Target, Golgin candidate 6 from Euphyllophyta (possibly a single domain): MDLVSGYKGVVGLVFGNKKSGSSNEDSYVERLLDCISNGKLSEDRRTAMLELQSVVAESSNAQLAFGAMGFPVMMGILEEERDDVEMVRGALETLVSALTPIDHAKGPKNEIQPALMNADLLSREVDNISLLLSLLSEDDFYVRYCTLQLLTALLTNSPNRLQ

Starting binder, a 66-residue minibinder: SQILRILYVVIEVNFPGNPEREKEVLKEAKGKSEEEQEEIILDVIEKEAPIELVNAVKFIVRFLRN

Co-folded model of the target and the binder:
């Protein structure tokens, strides 16, 4: 039963035994980040990155959880794993998703937008900006493209534009 | 220079369906000093790119010049 073994390694229980409650999403994002950081096989790490990107793109609660614990992992990959183009692309796409507001069917103000908080968190450290700018010199076109998209989203959605 | 390299990336990304416009910008900049190339390309971006991209490019240039 290869499917049981395969999905158990990365995409196990999403919310434990509950289907509601934001605390279970925190656990899922944390487990994905742990697999990305500590996974033994590159395939498992890349699968976890793809799943993380998907969840962060679709769930405001996942964006909030990502903001609490995801940036060191993503920035670490961008800084130290540039030889693995697929992981670099995945980290950049995840960061773009984390900074993209999920804004459907939402009425008036109610909640702080996690994507806007994430833009503020990322832009606070000048070392993050310098790291992203260095990626605009990478050979891979898609890396350069995603990096520019991320910088544009950052400056559109962060307090820096108020200055 | 790093600024000029980045400005060429912006031109490459901003005109994906119009390779003729990219070629025109490259032709206008050809043979010029790096400072002149920067001025030409920044002018094109300011006039033809979406405002969000213009603002991002202005920030990047200022950041790198400091």
């Amino acid at each position: 039963m290869d499917l049981v073994s395969g999905y158990k390694g990365v995409v196990g229980l999403v919310f434990g035994n509950k289907k509601s409650g934001s605390s279970n999403e925190d656990s899922y994002v944390e487990r994905l980040l742990d697999c990305i950081s500590n996974g033994k096989l590159s395939e498992d790490r890349r699968t976890a990155m793809l799943e993380l990107q998907s969840v962060v793109a679709e769930s405001s609660n996942a964006q909030l959880a990502f903001g609490a614990m995801g940036f060191p992992v993503m920035m670490g990959i961008l800084e130290e794993e540039r030889d693995d183009v697929e992981m670099v692309r995945g980290a950049l796409e995840t960061l773009v998703s984390a900074l993209t507001p999920i804004d459907h069917a939402k009425g008036p103000k109610n909640e702080i937008q996690p994507a806007l908080m994430n833009a503020d968190l990322l832009s606070r450290e000048v070392d993050n900006i310098s790291l992203l700018l260095s990626l605009l010199s990478e050979d891979d076109f898609y890396v350069r493209y995603c990096t520019l998209q991320l910088l544009t989203a950052l400056l559109t959605n962060s307090p820096n534009r108020l200055q | 220079s790093q600024i000029l390299r980045i400005l060429y990336v912006v031109i490459e990304v901003n005109f994906p369906g119009n390779p003729e416009r990219e070629k025109e910008v490259l032709k206008e900049a050809k043979g010029k000093s790096e400072e002149e190339q920067e001025e030409i390309i920044l002018d094109v971006i300011e006039k033809e790119a979406p405002i969000e991209l213009v603002n991002a490019v202005k920030f990047i240039v200022r950041f790198l010049r400091n």

The site is mostly helical and hydrophobic. It includes the target's Val126, Ile129, Leu133, Leu136, Leu148, Leu151, Leu155 and Leu162, along with aromatic Phe141 and Tyr145, polar Thr152 and charged Arg144. The binder meets it with helices 1 and 4.

All structures and binding effects here are computed, and only experiments could confirm them. Each round edits the template, the best design so far, and is compared with it.

## Round 1: position 10

What does Val10Ala do in the binder's helix 1?

Result: It is predicted to be very harmful. Valine rests against the target's Leu148, which alanine hardly reaches, and the binder's Phe63 also loses the target's Val126. The shorter side chain probably leaves a hydrophobic gap. The template keeps valine.

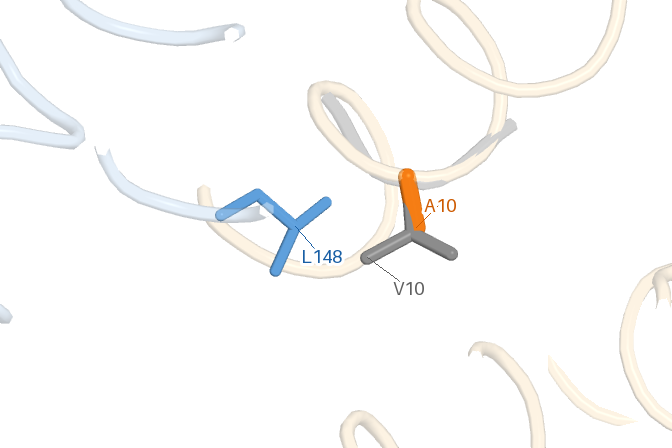
Val10Ala beside the target's Leu148, with the old side chain gray, the new one orange and target residues blue. Here and below, any dashes link polar atoms that lie close in one sampled model; only those that persist from model to model count as bonds in the text.

## Round 2: positions 12 and 64

How does the binder fare with Glu12Asp in helix 1 and Leu64Arg in helix 4?

Result: The pair is predicted to be severely harmful and is dropped. In the template, Glu12 lies against the target's Phe141 and forms a salt bridge with Arg144, while Leu64 covers the target's Leu133. The variant cannot be placed reliably. A shortened acid or a charge on a hydrophobic patch could each be responsible.

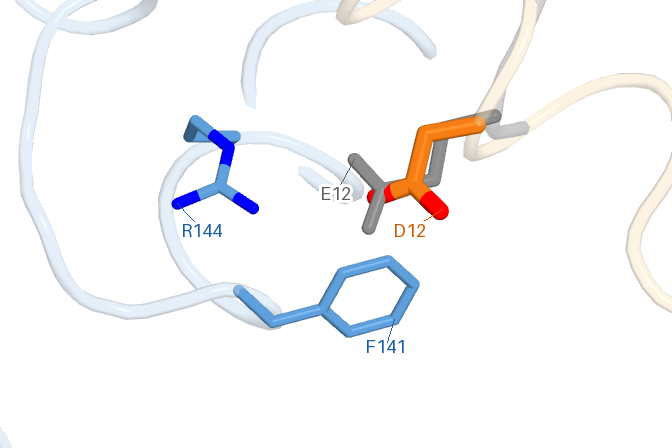
Glu12Asp with the target's Phe141 and Arg144.

## Round 3: position 53

What follows from Leu53Phe in helix 4?

Result: The prediction is strongly harmful, so leucine stays. Leucine contacts the target's Leu148, whereas phenylalanine only grazes Thr152. The binder's Ile60 picks up the target's Leu151, but that does not compensate. The rigid ring may not fit where leucine does.

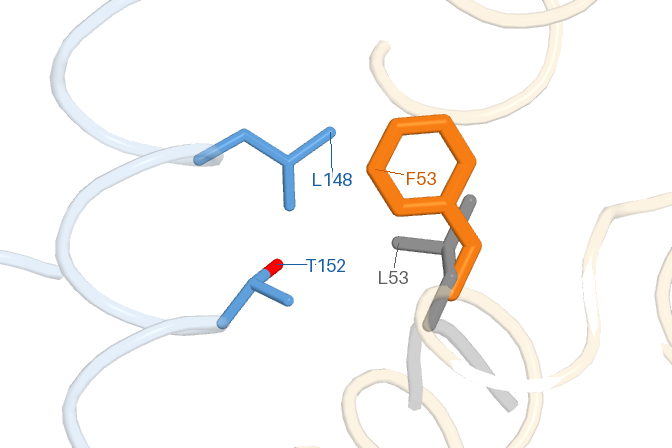
Leu53Phe with the target's Leu148 and Thr152.

## Round 4: positions 6 and 59

What happens with Ile6Tyr in helix 1 and Phe59Leu in helix 4?

Result: Together they are predicted to be harmful, and neither is kept. Tyrosine retains isoleucine's contact with the target's Leu136 and adds Leu148, while position 59 still meets Leu155. Elsewhere, the binder's Arg5 and Val9 gain Leu136 and its Ile60 gains Leu155, but its Leu53, Ile60 and Phe63 lose Leu148, Leu133 and Val126, respectively. This suggests a shifted fit, which either edit could cause.

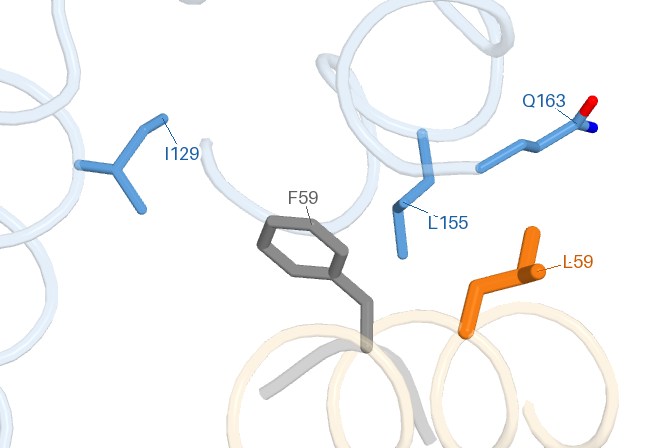
Phe59Leu with the target's Ile129, Leu155 and Gln163.

## Round 5: positions 38 and 56

What comes of Glu38Met in helix 3 with Ala56Val in helix 4?

Result: This combination is predicted to be helpful, and both edits enter the template. Alanine at 56 meets the target's Thr152, and valine extends to Leu151 and Leu155 as well, plausibly filling spare hydrophobic space. Position 38 makes no lasting target contact with either residue. Valine is the likelier contributor, though the paired edits leave that unproven.

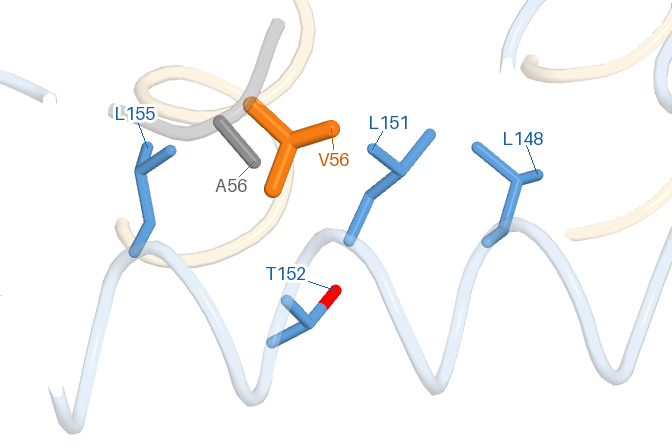
Ala56Val among the target's Leu148, Leu151, Thr152 and Leu155.

## Round 6: position 58

What is the effect of Lys58Arg in helix 4?

Result: It is predicted to be harmless, with no real gain. Neither side chain engages the target consistently, and both carry a positive charge, which probably explains the indifference. The template retains lysine.

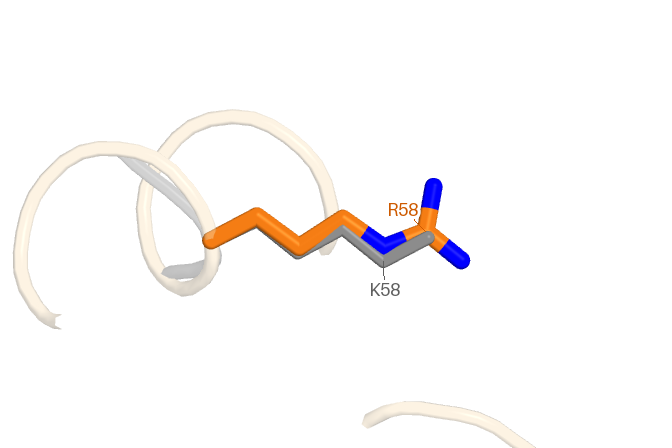
Lys58Arg, with no target residue near enough to draw.

## Round 7: position 59

How does Phe59Thr in helix 4 turn out?

Result: A strongly harmful effect is predicted, and phenylalanine remains. In the current template its ring spans the target's Ile129, Leu155 and Leu162. Threonine keeps the leucines but loses Ile129. A small, partly polar side chain seems unable to cover this broad hydrophobic surface.

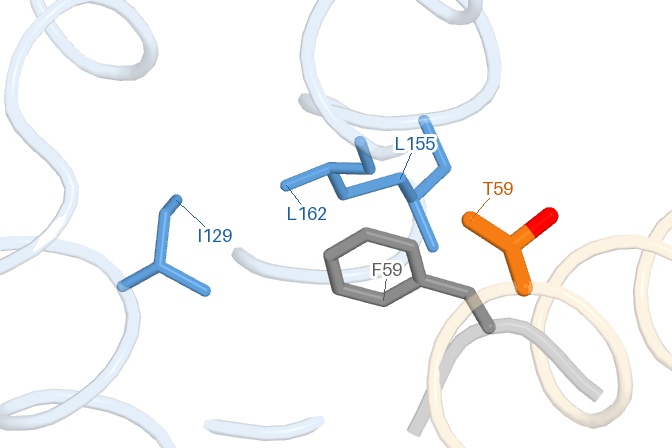
Phe59Thr with the target's Ile129, Leu155 and Leu162.

## Round 8: positions 10 and 64

What do Val10Ile in helix 1 and Leu64Met in helix 4 do together?

Result: They are predicted to be harmful and are set aside. Although larger than valine, isoleucine makes only marginal contact with the target's Leu148. Methionine meets the target's Leu133 just as leucine does. The contacts hint at a poorer fit at position 10, but the edits cannot be judged separately.

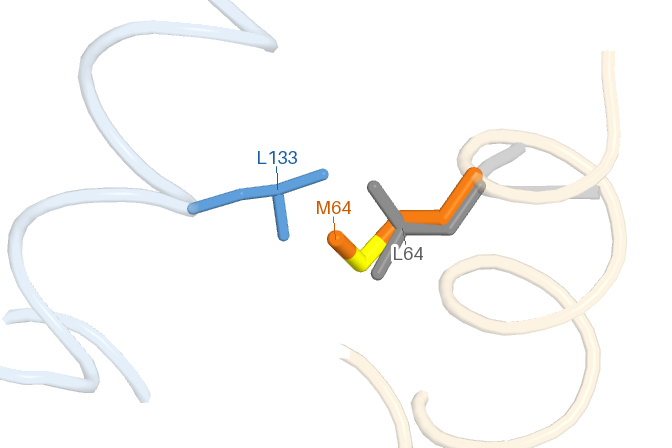
Leu64Met beside the target's Leu133.

## Round 9: position 56

What does Val56Tyr do in helix 4?

Result: The edit is predicted to be very harmful, so valine stays. Valine nestles among the target's Leu151, Thr152 and Leu155, while the tyrosine variant has no dependable modelled position on the target. The large ring probably overfills this space.

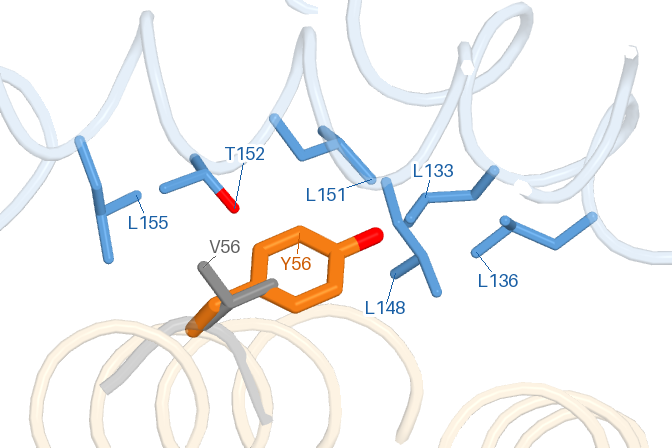
Val56Tyr laid onto the earlier design's pose, among target residues including Leu148, Leu151, Thr152 and Leu155.

## Round 10: position 52

How does the binder respond to Glu52Ala in helix 4?

Result: The change is predicted to be harmless but brings no advantage, and it is not adopted. Glutamate and alanine both merely brush the target's Thr152, suggesting that the acid contributes little at this edge of the interface.

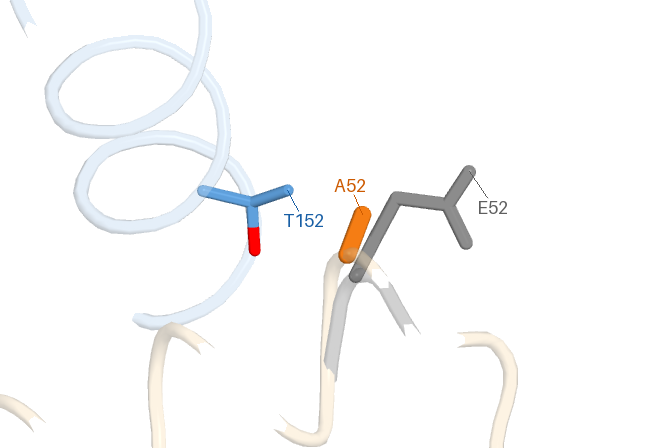
Glu52Ala near the target's Thr152.

## Round 11: position 16

What about Pro16Ala, in the loop after helix 1?

Result: It is predicted to be helpful and joins the template. Proline has no lasting target contact, and alanine just skims the target's Phe141. So light a touch hardly explains the gain. Proline restricts the backbone, so replacing it may let the loop settle more favorably.

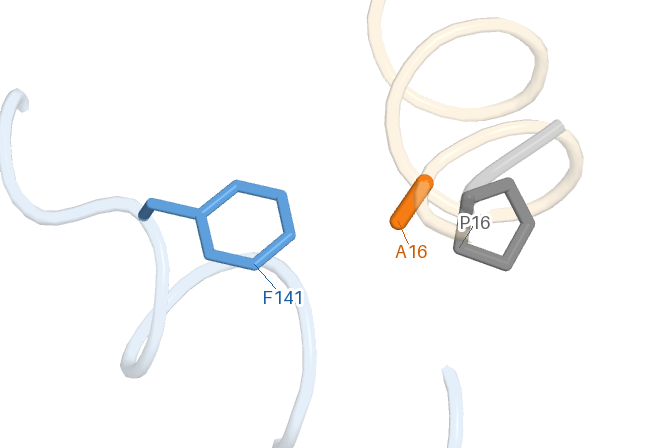
Pro16Ala near the target's Phe141.

## Round 12: position 13

What happens with Val13Thr in helix 1?

Result: The prediction is harmful, and valine is retained. Valine sits against the target's Phe141, Tyr145 and Leu148. Threonine loses Phe141, although the binder's Val9 gains the target's Leu136. Threonine resembles valine in shape but has a hydroxyl in place of a methyl, which likely suits this hydrophobic cluster less well.

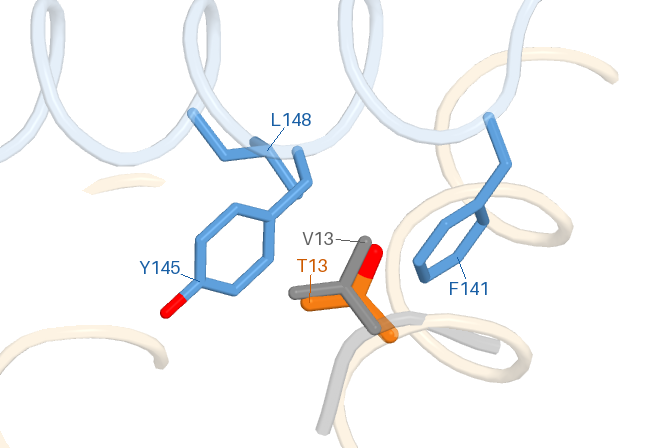
Val13Thr with the target's Phe141, Tyr145 and Leu148.

## Round 13: positions 13 and 52

What comes of Val13Arg in helix 1 with Glu52Tyr in helix 4?

Result: These edits are predicted to be severely harmful, and both are discarded. In the template, Val13 occupies the aromatic and leucine cluster, while Glu52 lightly touches the target's Thr152 and Thr156. No trustworthy arrangement emerges for the variant. A long, charged arginine in that cluster, close to the target's Arg144, is the likelier cause, but tyrosine may contribute.

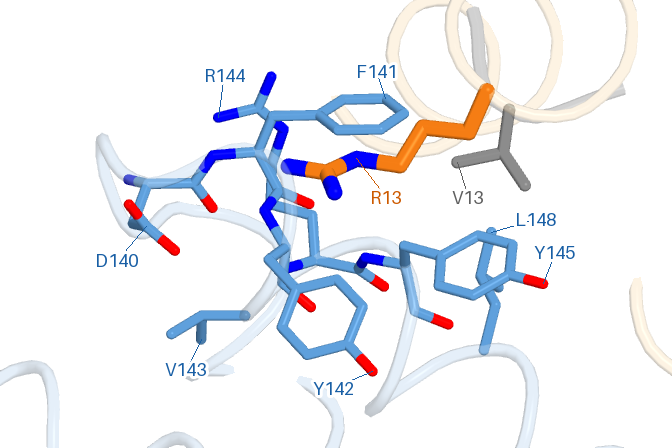
Val13Arg laid onto the earlier design's pose, near target residues including Phe141, Arg144, Tyr145 and Leu148.

## Round 14: position 64

What is the effect of Leu64Ile in helix 4?

Result: It is predicted to be harmless, leaving the design about level with the template, which keeps leucine. Both side chains lie against the target's Leu133. This spot appears to accept different branching when size and hydrophobicity are preserved.

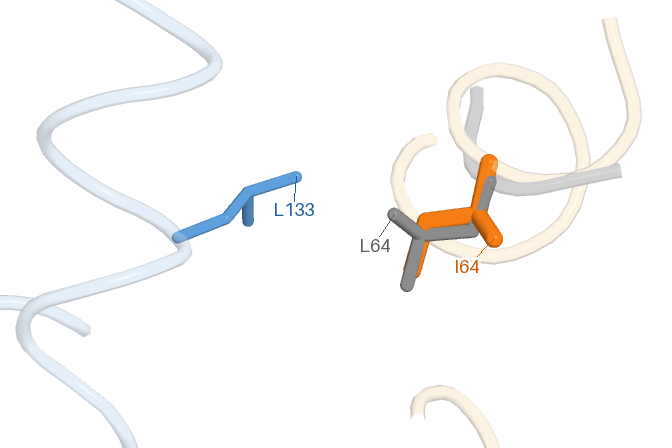
Leu64Ile beside the target's Leu133.

## Round 15: position 10

How does Val10Lys in helix 1 turn out?

Result: A very harmful effect is predicted, and the edit is dropped. Valine contacts the target's Leu148, but with lysine the complex cannot be modelled with confidence. Burying a charge against leucine is probably costly. Taken with the alanine and isoleucine variants, this suggests a need for both hydrophobicity and a close fit.

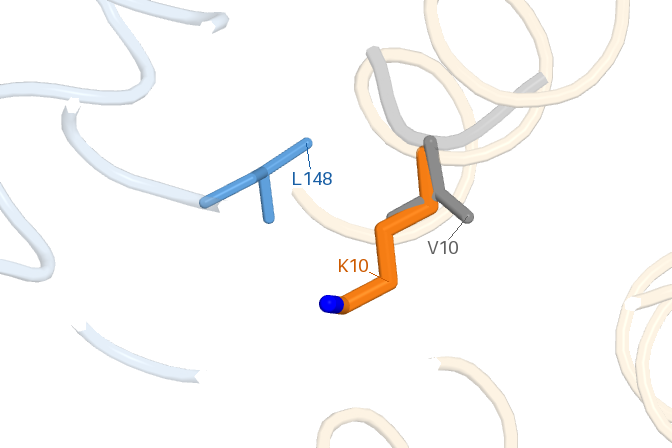
Val10Lys beside the target's Leu148.

## Round 16: position 56

What follows from Val56Ile in helix 4?

Result: This edit is predicted to be harmful, so the template is unchanged. Isoleucine meets the target's Leu151, Thr152 and Leu155 as valine does, and the binder's Val9 gains the target's Leu136. These contacts do not explain the loss. Mild crowding is possible, in keeping with the larger penalty for tyrosine.

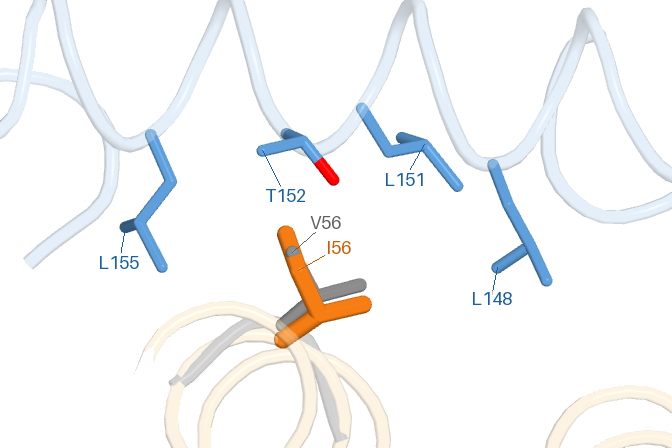
Val56Ile among the target's Leu148, Leu151, Thr152 and Leu155.

## Round 17: positions 12 and 59

What do Glu12Asp in helix 1 and Phe59Leu in helix 4 do together?

Result: The pair is predicted to be strongly harmful and is not kept. Aspartate preserves the contact with the target's Phe141 and the salt bridge to Arg144. Leucine holds the target's Leu155 and Leu162 but, like threonine, misses Ile129. Reduced coverage at 59 is a plausible cause, though the shorter acid may also matter.

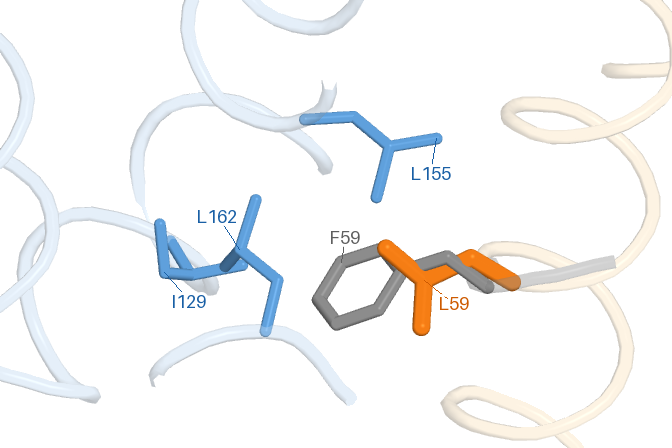
Phe59Leu with the target's Ile129, Leu155 and Leu162.

## What the target wants

The best design carries Pro16Ala, Glu38Met and Ala56Val. It is predicted to bind far better than the starting binder, with a confidently modelled interface.

Final binder: SQILRILYVVIEVNFAGNPEREKEVLKEAKGKSEEEQMEIILDVIEKEAPIELVNVVKFIVRFLRN

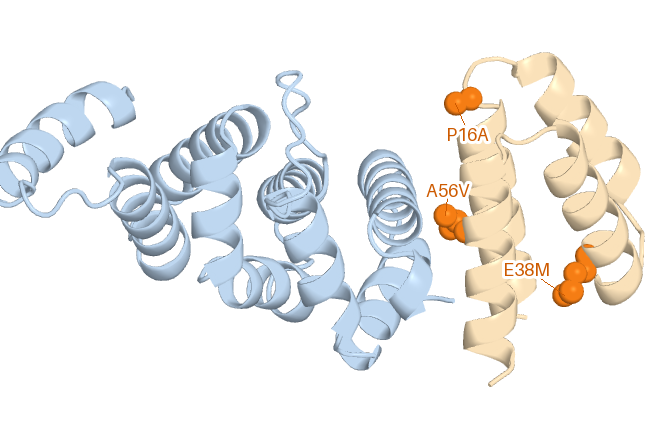
The final complex, with the target pale blue, the binder pale orange and side chains that differ from the start as orange spheres.

On binder helix 1, the predictions favor compact hydrophobic valines: Val10 against the target's Leu148, and Val13 against Phe141, Tyr145 and Leu148. The binder's Ile6 covers Leu136, its Val9 leans on Arg144, and its Glu12 supplies the salt bridge to Arg144. Alanine is favored over proline at loop position 16.

On helix 4, they favor leucine over phenylalanine at 53, valine at 56 for the space by the target's Leu151, Thr152 and Leu155, and a broad phenylalanine at 59 to reach Ile129. The binder's Ile60, Phe63 and Leu64 cover Leu133, with isoleucine also acceptable at 64. Phe63 extends to Val126 and Ile129, and the binder's Arg62 hydrogen-bonds to the backbone of the target's Gln163.

The predictions argue against charged or polar side chains on the hydrophobic face, shrinking positions 10 or 59, and going beyond valine's size at 56. Peripheral positions 52 and 58 tolerate alanine and arginine, respectively, without predicted benefit.